Substitutions in a minibinder against a Lactuca cupin protein

The target was the (S)-ureidoglycine aminohydrolase cupin domain-containing protein from Lactuca.

Target sequence: MASLIISPPLISSSKRTKPEFKTSHSSTHGGGMIISMQRPLEEIYSIRVEKNVSKERLSELGVSKWSTWKTGKCNVPWDWHVDQLVYIEEGEVRVVPEGSERHMSFVAGDLVRYPKWFEADLWFNGYYQERYSFRAYGDD

Starting minibinder: NKKEILEKLLAQLSEEDQEIIISAMEKVGAEVIYNEARKVYNRYAPINIGFAAKKLKQLVLALQ

Co-folded model of the target and the binder:
Amino acid sequence: MASLIISPPLISSSKRTKPEFKTSHSSTHGGGMIISMQRPLEEIYSIRVEKNVSKERLSELGVSKWSTWKTGKCNVPWDWHVDQLVYIEEGEVRVVPEGSERHMSFVAGDLVRYPKWFEADLWFNGYYQERYSFRAYGDD
Amino acid sequence: NKKEILEKLLAQLSEEDQEIIISAMEKVGAEVIYNEARKVYNRYAPINIGFAAKKLKQLVLALQ
């Protein structure tokens, strides 16, 4: 049986452009400052983020027992087959959801939850270190 | 070969994580895990072998 043909995405030769965050405020779209078309990506993709997480929160989660992972500068496509909690200890990751031209940026001190089935390109602009825990569906 | 690939990936993981992979081999069959290890190695190791190991761990946990 075919197991699955949900092969990795079409990894043909397309080279994805590096995510560039436009630091200027976005231009007005079509005639209104209140265009709701720009929902935060975290809301669209159900990414939960807690910024500057307290030591008490980290202790409650048991982060000191989580696996550690690190990388240098690189870009990698990634998909989640389980939920994952990540506490970022150093560096920054820029996360471009599949099909999106925008990115999310997470930095040291952030606790991020990626839901099962999320797909993205991950961009690391330098040294990056995290602690992570894969969670069974519904674990939190 | 496939055994060498798995060994390289396991070396990237803690002993606790290695136990998870080894236990999965016993439960679902070593060939399943060898095949997954080869696929993730080919896809990710040229970028960073740690990504390949982390992906293997994820896939193994998803097999539960």

All structures here came from models, and all effects on binding were predicted by scoring those modelled interfaces rather than measured.

1. Lys55Leu replaced a lysine in the binder's fourth helix that lay against target Trp78 and met Asp79 through a salt bridge and a backbone hydrogen bond. The predicted effect was negative. Leucine still touched Trp78, but the binder shifted and its Tyr44 left the target. Losing the polar links to Asp79 probably contributed.

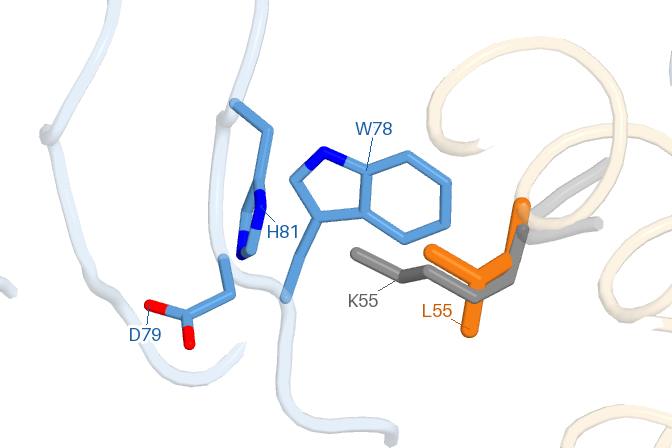
Lys55Leu near target Trp78, Asp79 and His81, with the old side chain gray, the new one orange and target residues blue. Here and below, any dashes link polar atoms that lie close in one sampled model; the text follows the consensus of the predictions, so the two can differ.

2. Tyr44Arg changed a third-helix residue that rested on target Val76 and Trp78. It was computed to be strongly unfavorable. Arginine hydrogen-bonded to the backbone of target Pro77, while binder Ile47 and Phe51 lost contact with target Cys74. A flexible, charged chain was probably poor cover for this nonpolar patch.

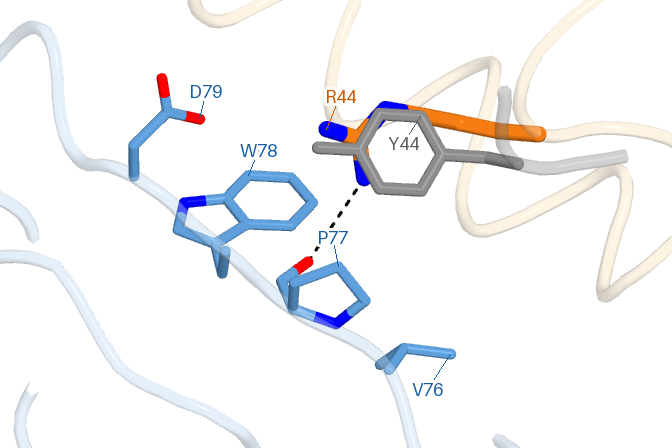
Tyr44Arg with target Val76, Pro77, Trp78 and Asp79.

3. Phe51Lys exchanged a fourth-helix ring that nestled among target Trp69, Cys74, Val76, Trp78 and Phe124. This was predicted to diminish binding greatly. The model could not place the variant with confidence, so its contacts were unknown, but burying a charge among hydrophobic groups is generally costly.

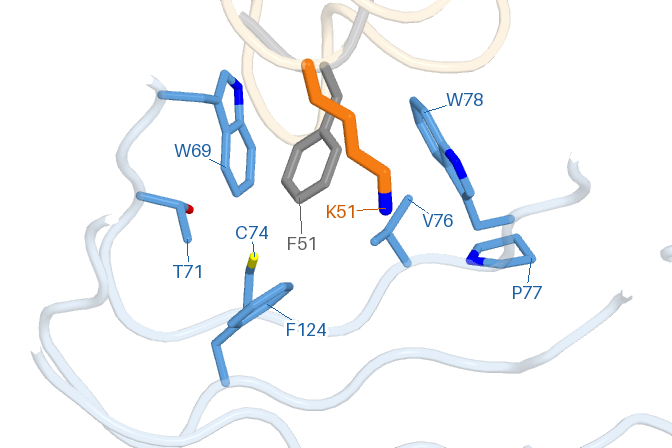
Phe51Lys, overlaid on the earlier design's pose, near target Trp69, Val76 and Trp78.

4. Ile47Phe enlarged a third-helix side chain that touched target Cys74 and Val76. The variant was inferior by the score. The ring kept Val76 but traded Cys74 for Pro77, suggesting that it fitted this spot less well than the smaller, branched isoleucine.

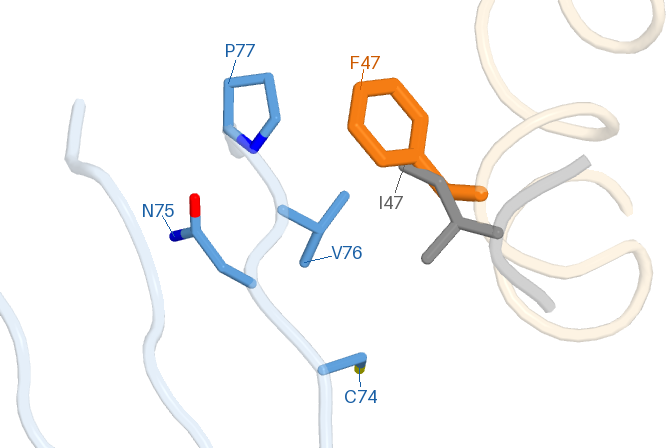
Ile47Phe with target Cys74, Asn75, Val76 and Pro77.

5. Lys55Arg kept the positive charge on the residue that contacted target Trp78 and Asp79. Its predicted effect was strongly negative, and no reliable binding geometry emerged. Charge alone evidently did not suffice; together with the leucine result, this suggested that lysine's slender shape and amino tip both mattered.

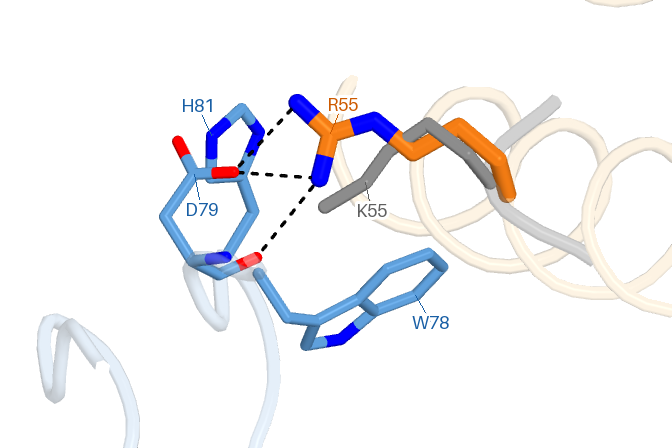
Lys55Arg beside target Trp78, Asp79 and His81.

6. Gln58Tyr altered a fourth-helix residue that touched target Trp80, His81 and Phe134 and hydrogen-bonded to the His81 backbone. The substitution was computed to be highly unfavorable. The binder's placement became uncertain, possibly because a bulky, rigid ring could not reproduce the fit of glutamine's amide.

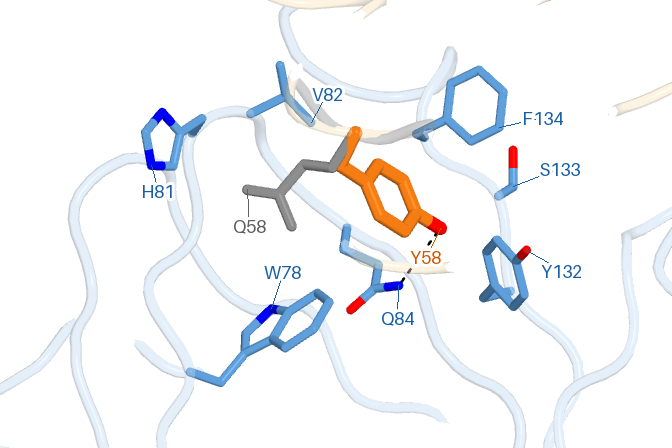
Gln58Tyr among target Trp78, His81, Val82 and Phe134.

7. Asp17Leu removed a second-helix carboxylate that hydrogen-bonded to target Ser67. The variant was far inferior by the score and gave no dependable model of the complex. Leucine's side chain cannot accept a hydrogen bond, so the loss of that polar link was a plausible cause.

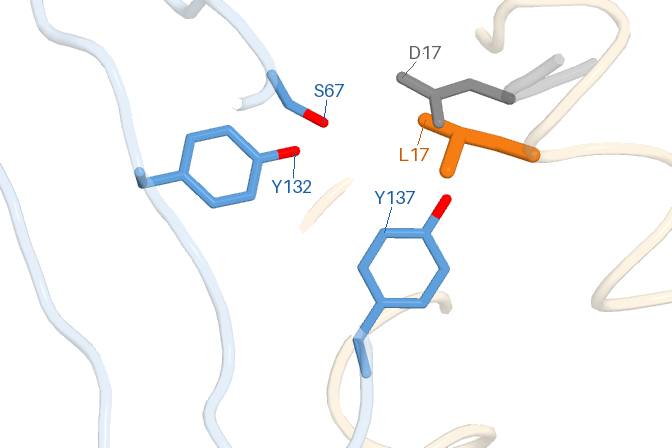
Asp17Leu near target Ser67, Tyr132 and Tyr137.

8. Lys57Leu replaced a fourth-helix lysine that hydrogen-bonded to target Ser67 and lay against Tyr132 and Phe134. It was predicted to boost binding greatly, and the variant became the working design. Leucine retained only the Phe134 contact, but the binder repositioned. Its loop residue Ser14 now touched and hydrogen-bonded to target Ser67, while its Tyr44 left Val76 and Trp78. A nonpolar side chain probably suited Phe134 better, and removing the lysine may have opened Ser67 to the loop.

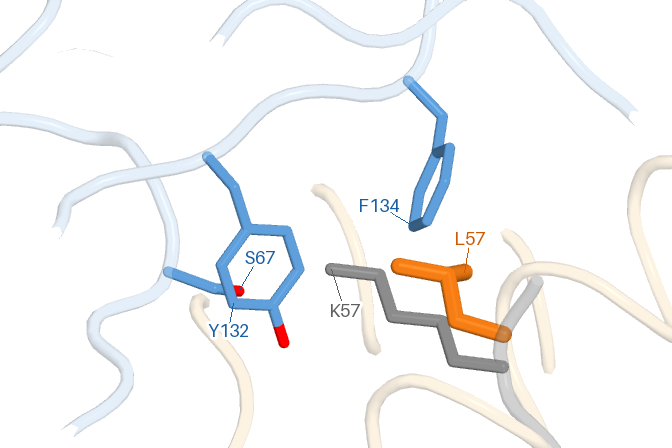
Lys57Leu with target Ser67, Tyr132 and Phe134.

9. Leu13Lys, made in this new working design, changed a loop residue that only grazed target Ser67 and Tyr132. The predicted effect was strongly negative. Lysine hydrogen-bonded to Tyr132, but the binder moved and its Ser14 lost hold of Ser67. The new bond and the return of binder Tyr44 to the target apparently could not compensate.

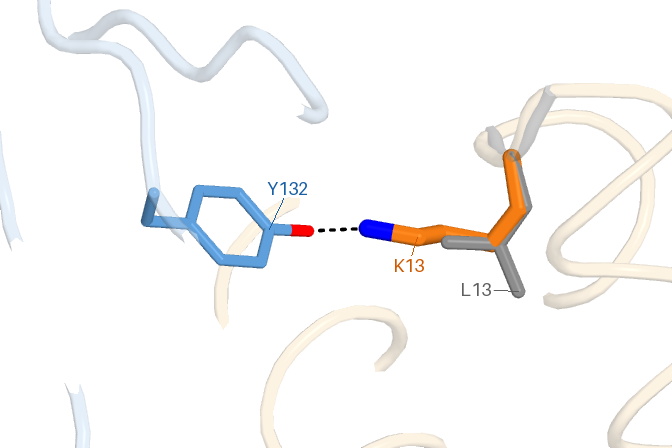
Leu13Lys near target Tyr132, with the previous binder overlaid on the new pose.

10. Lys54Arg altered a fourth-helix residue that lay among target Trp69, Trp78, Tyr132 and Phe134 and formed a salt bridge with Glu130. It was computed to be unfavorable. Arginine kept the salt bridge but lost Phe134, and binder Gln58 gave up the contact and hydrogen bond it had been making with target Trp78. The broader guanidinium group may have fitted awkwardly among the rings.

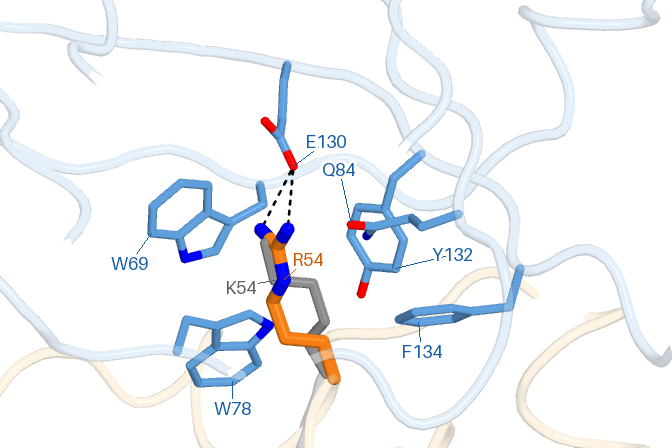
Lys54Arg amid target Trp69, Trp78, Glu130, Tyr132 and Phe134.

11. Ser14Glu changed the loop serine that touched target Trp66 and Ser67 and hydrogen-bonded to Ser67 through both backbone and side chain. This was predicted to diminish binding sharply. Glutamate kept the packing and the backbone bond but lost the side-chain bond, and the binder shifted, separating its Gln58 from target Trp78. A negative charge may have been unwelcome here, perhaps because binder Asp17 was nearby.

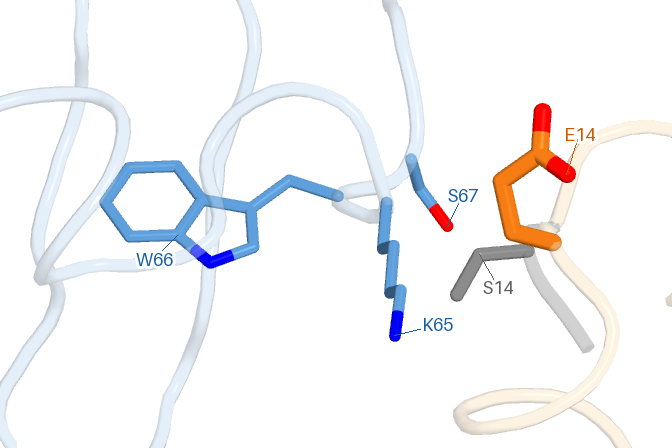
Ser14Glu beside target Lys65, Trp66 and Ser67.

12. Ser14His put an imidazole ring on the same loop residue, which faced target Trp66 and Ser67. The predicted effect was neutral, and serine stayed. Histidine also lacked the side-chain bond to Ser67, but it kept the backbone bond, touched target Lys65 and hydrogen-bonded to that residue's backbone. These additions may have offset the loss, and they indicated that size alone was not glutamate's problem.

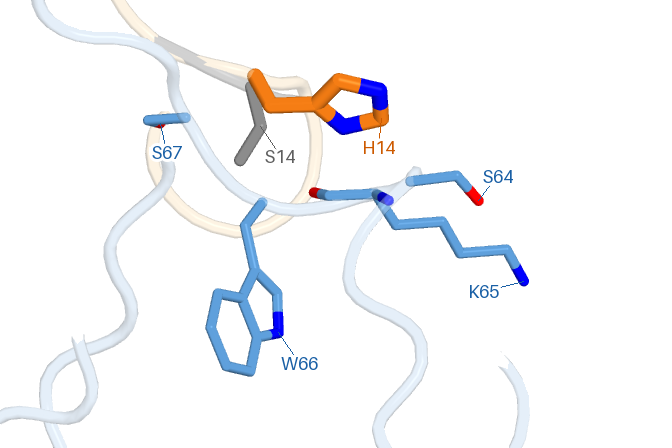
Ser14His near target Lys65, Trp66 and Ser67, with the previous binder overlaid on the new pose.

13. Lys54Ala cut back the side chain that ran between target Trp69, Trp78, Tyr132 and Phe134 to reach Glu130. The variant was about level with the working design by the score and was not adopted. Alanine touched only Trp78 and Tyr132, and the binder shifted, bringing its Tyr44 and Ile47 back onto the target. The salt bridge thus appeared dispensable, perhaps because the regained packing made up for it.

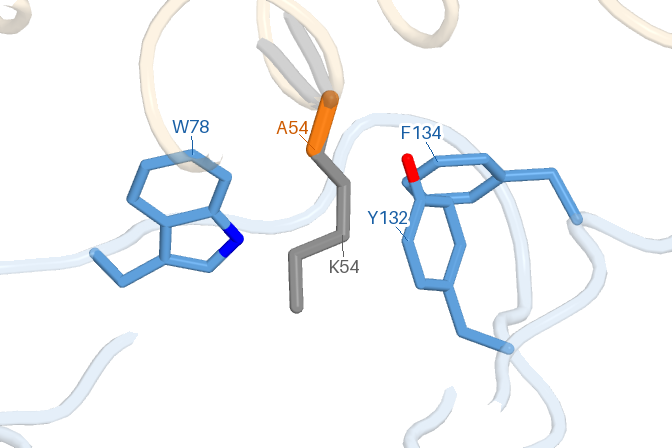
Lys54Ala with target Trp78, Tyr132 and Phe134, the previous binder being overlaid on the new pose.

14. Phe51Tyr added a hydroxyl to the ring that, in the working design, sat against target Trp69, Val76 and Trp78. This was computed to be favorable and was carried forward alongside Lys57Leu. Tyrosine preserved that packing and added a hydrogen bond to the backbone of target Pro77. Unlike lysine, it offered a polar tip without sacrificing the aromatic surface, which probably explained the gain.

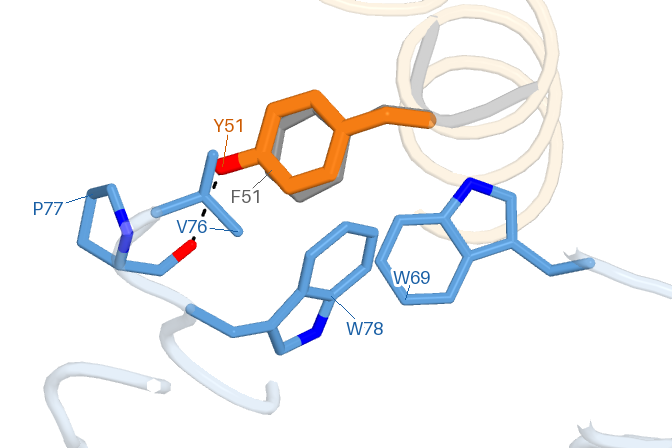
Phe51Tyr among target Trp69, Val76, Pro77 and Trp78, with the previous binder overlaid on the new pose.

15. Leu57Met, tested with Tyr51 in place, exchanged the leucine resting on target Phe134 for a more flexible nonpolar residue. Predicted binding was essentially unchanged, so leucine remained. Methionine made the same contact, suggesting that hydrophobic character mattered more here than exact shape.

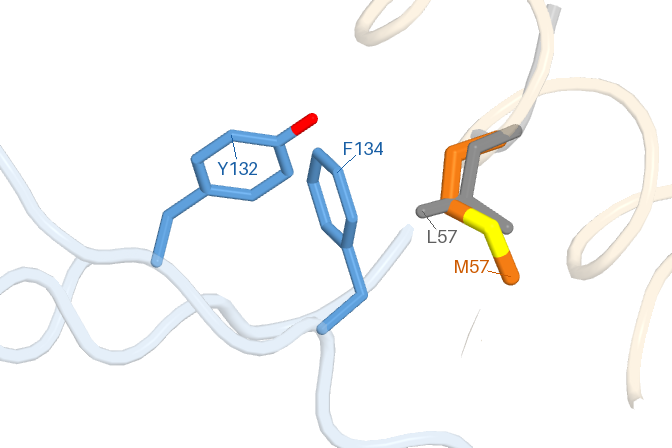
Leu57Met beside target Tyr132 and Phe134.

16. Lys54Ile placed a branched hydrocarbon where lysine touched target Trp69, Trp78, Tyr132 and Phe134 and paired with Glu130. The variant was far inferior by the score. Isoleucine retained the aromatic contacts but lost the salt bridge, and binder Ser14 came away from target Trp66 and Ser67. Since alanine had been tolerated, the missing charge alone was an unlikely explanation. Bulk close to the backbone may instead have kept the binder from seating its loop.

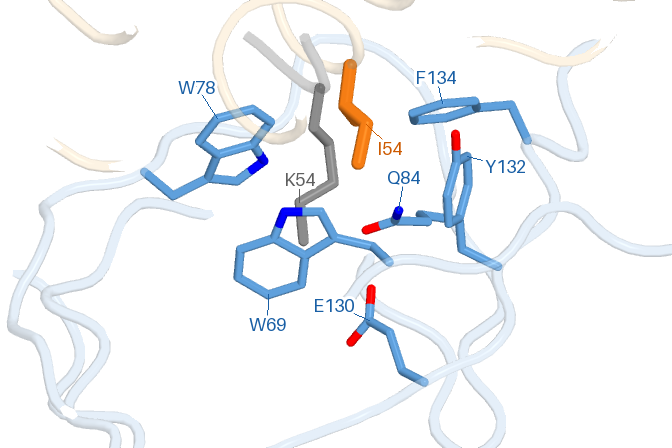
Lys54Ile amid target Trp69, Trp78, Glu130, Tyr132 and Phe134.

17. Val28Leu lengthened a second-helix residue that had no persistent contact with the target. It was computed to be neutral and was not retained. Leucine likewise made no lasting contact, consistent with a conservative change outside the interface.

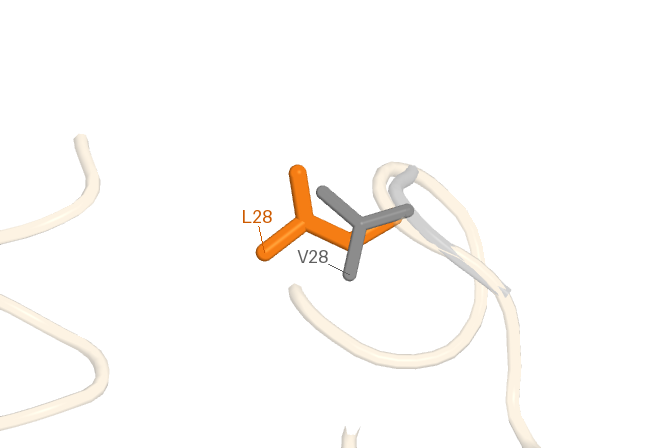
Val28Leu, with the previous binder overlaid on the new pose and no target residue close enough to draw.

The best design overall was Phe51Tyr/Lys57Leu, which had a confidently modelled interface and was far superior to the starting minibinder by the score.

Final sequence: NKKEILEKLLAQLSEEDQEIIISAMEKVGAEVIYNEARKVYNRYAPINIGYAAKKLLQLVLALQ

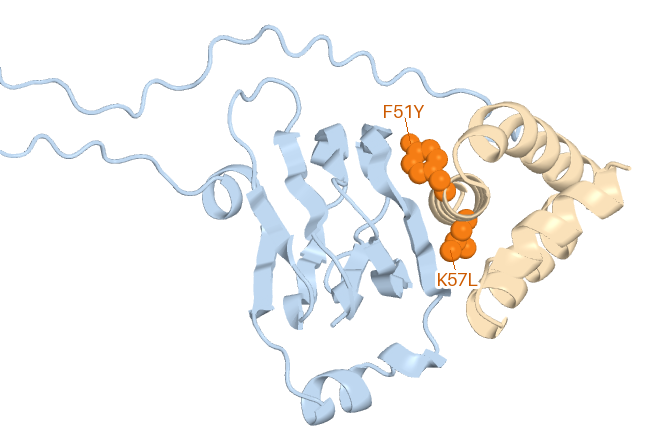
The whole final complex, with the target pale blue, the binder pale orange and the side chains that differ from the start as orange spheres.

The predictions favored a binder that laid its fourth helix across the target's aromatic strand residues. Binder position 51 did best with an aromatic ring on target Trp69, Val76 and Trp78, particularly tyrosine, which also reached the Pro77 backbone. Position 57 preferred leucine or methionine against target Phe134, which binder Leu61 also touched. Glutamine at 58 supplied hydrogen bonds to target Trp78 and the backbones of Asp79 and His81. Position 54 accepted slender lysine or small alanine, and lysine was the best residue tried at 55.

The other favored anchor was polar and centered on target Ser67. It relied on aspartate at binder position 17 and a backbone hydrogen bond from position 14, where serine or histidine served. Binder Asn48 added hydrogen bonds to target Trp69 and the Lys70 backbone, although it was never varied.

The predictions argued against lysine at binder positions 13, 51 and 57, glutamate at 14, leucine at 17, arginine or isoleucine at 54, arginine or leucine at 55, and tyrosine at 58. In the starting arrangement, they also disfavored arginine at 44 and phenylalanine at 47. Above all, they favored covering the target's aromatic rings without pulling the binder's loop away from target Ser67.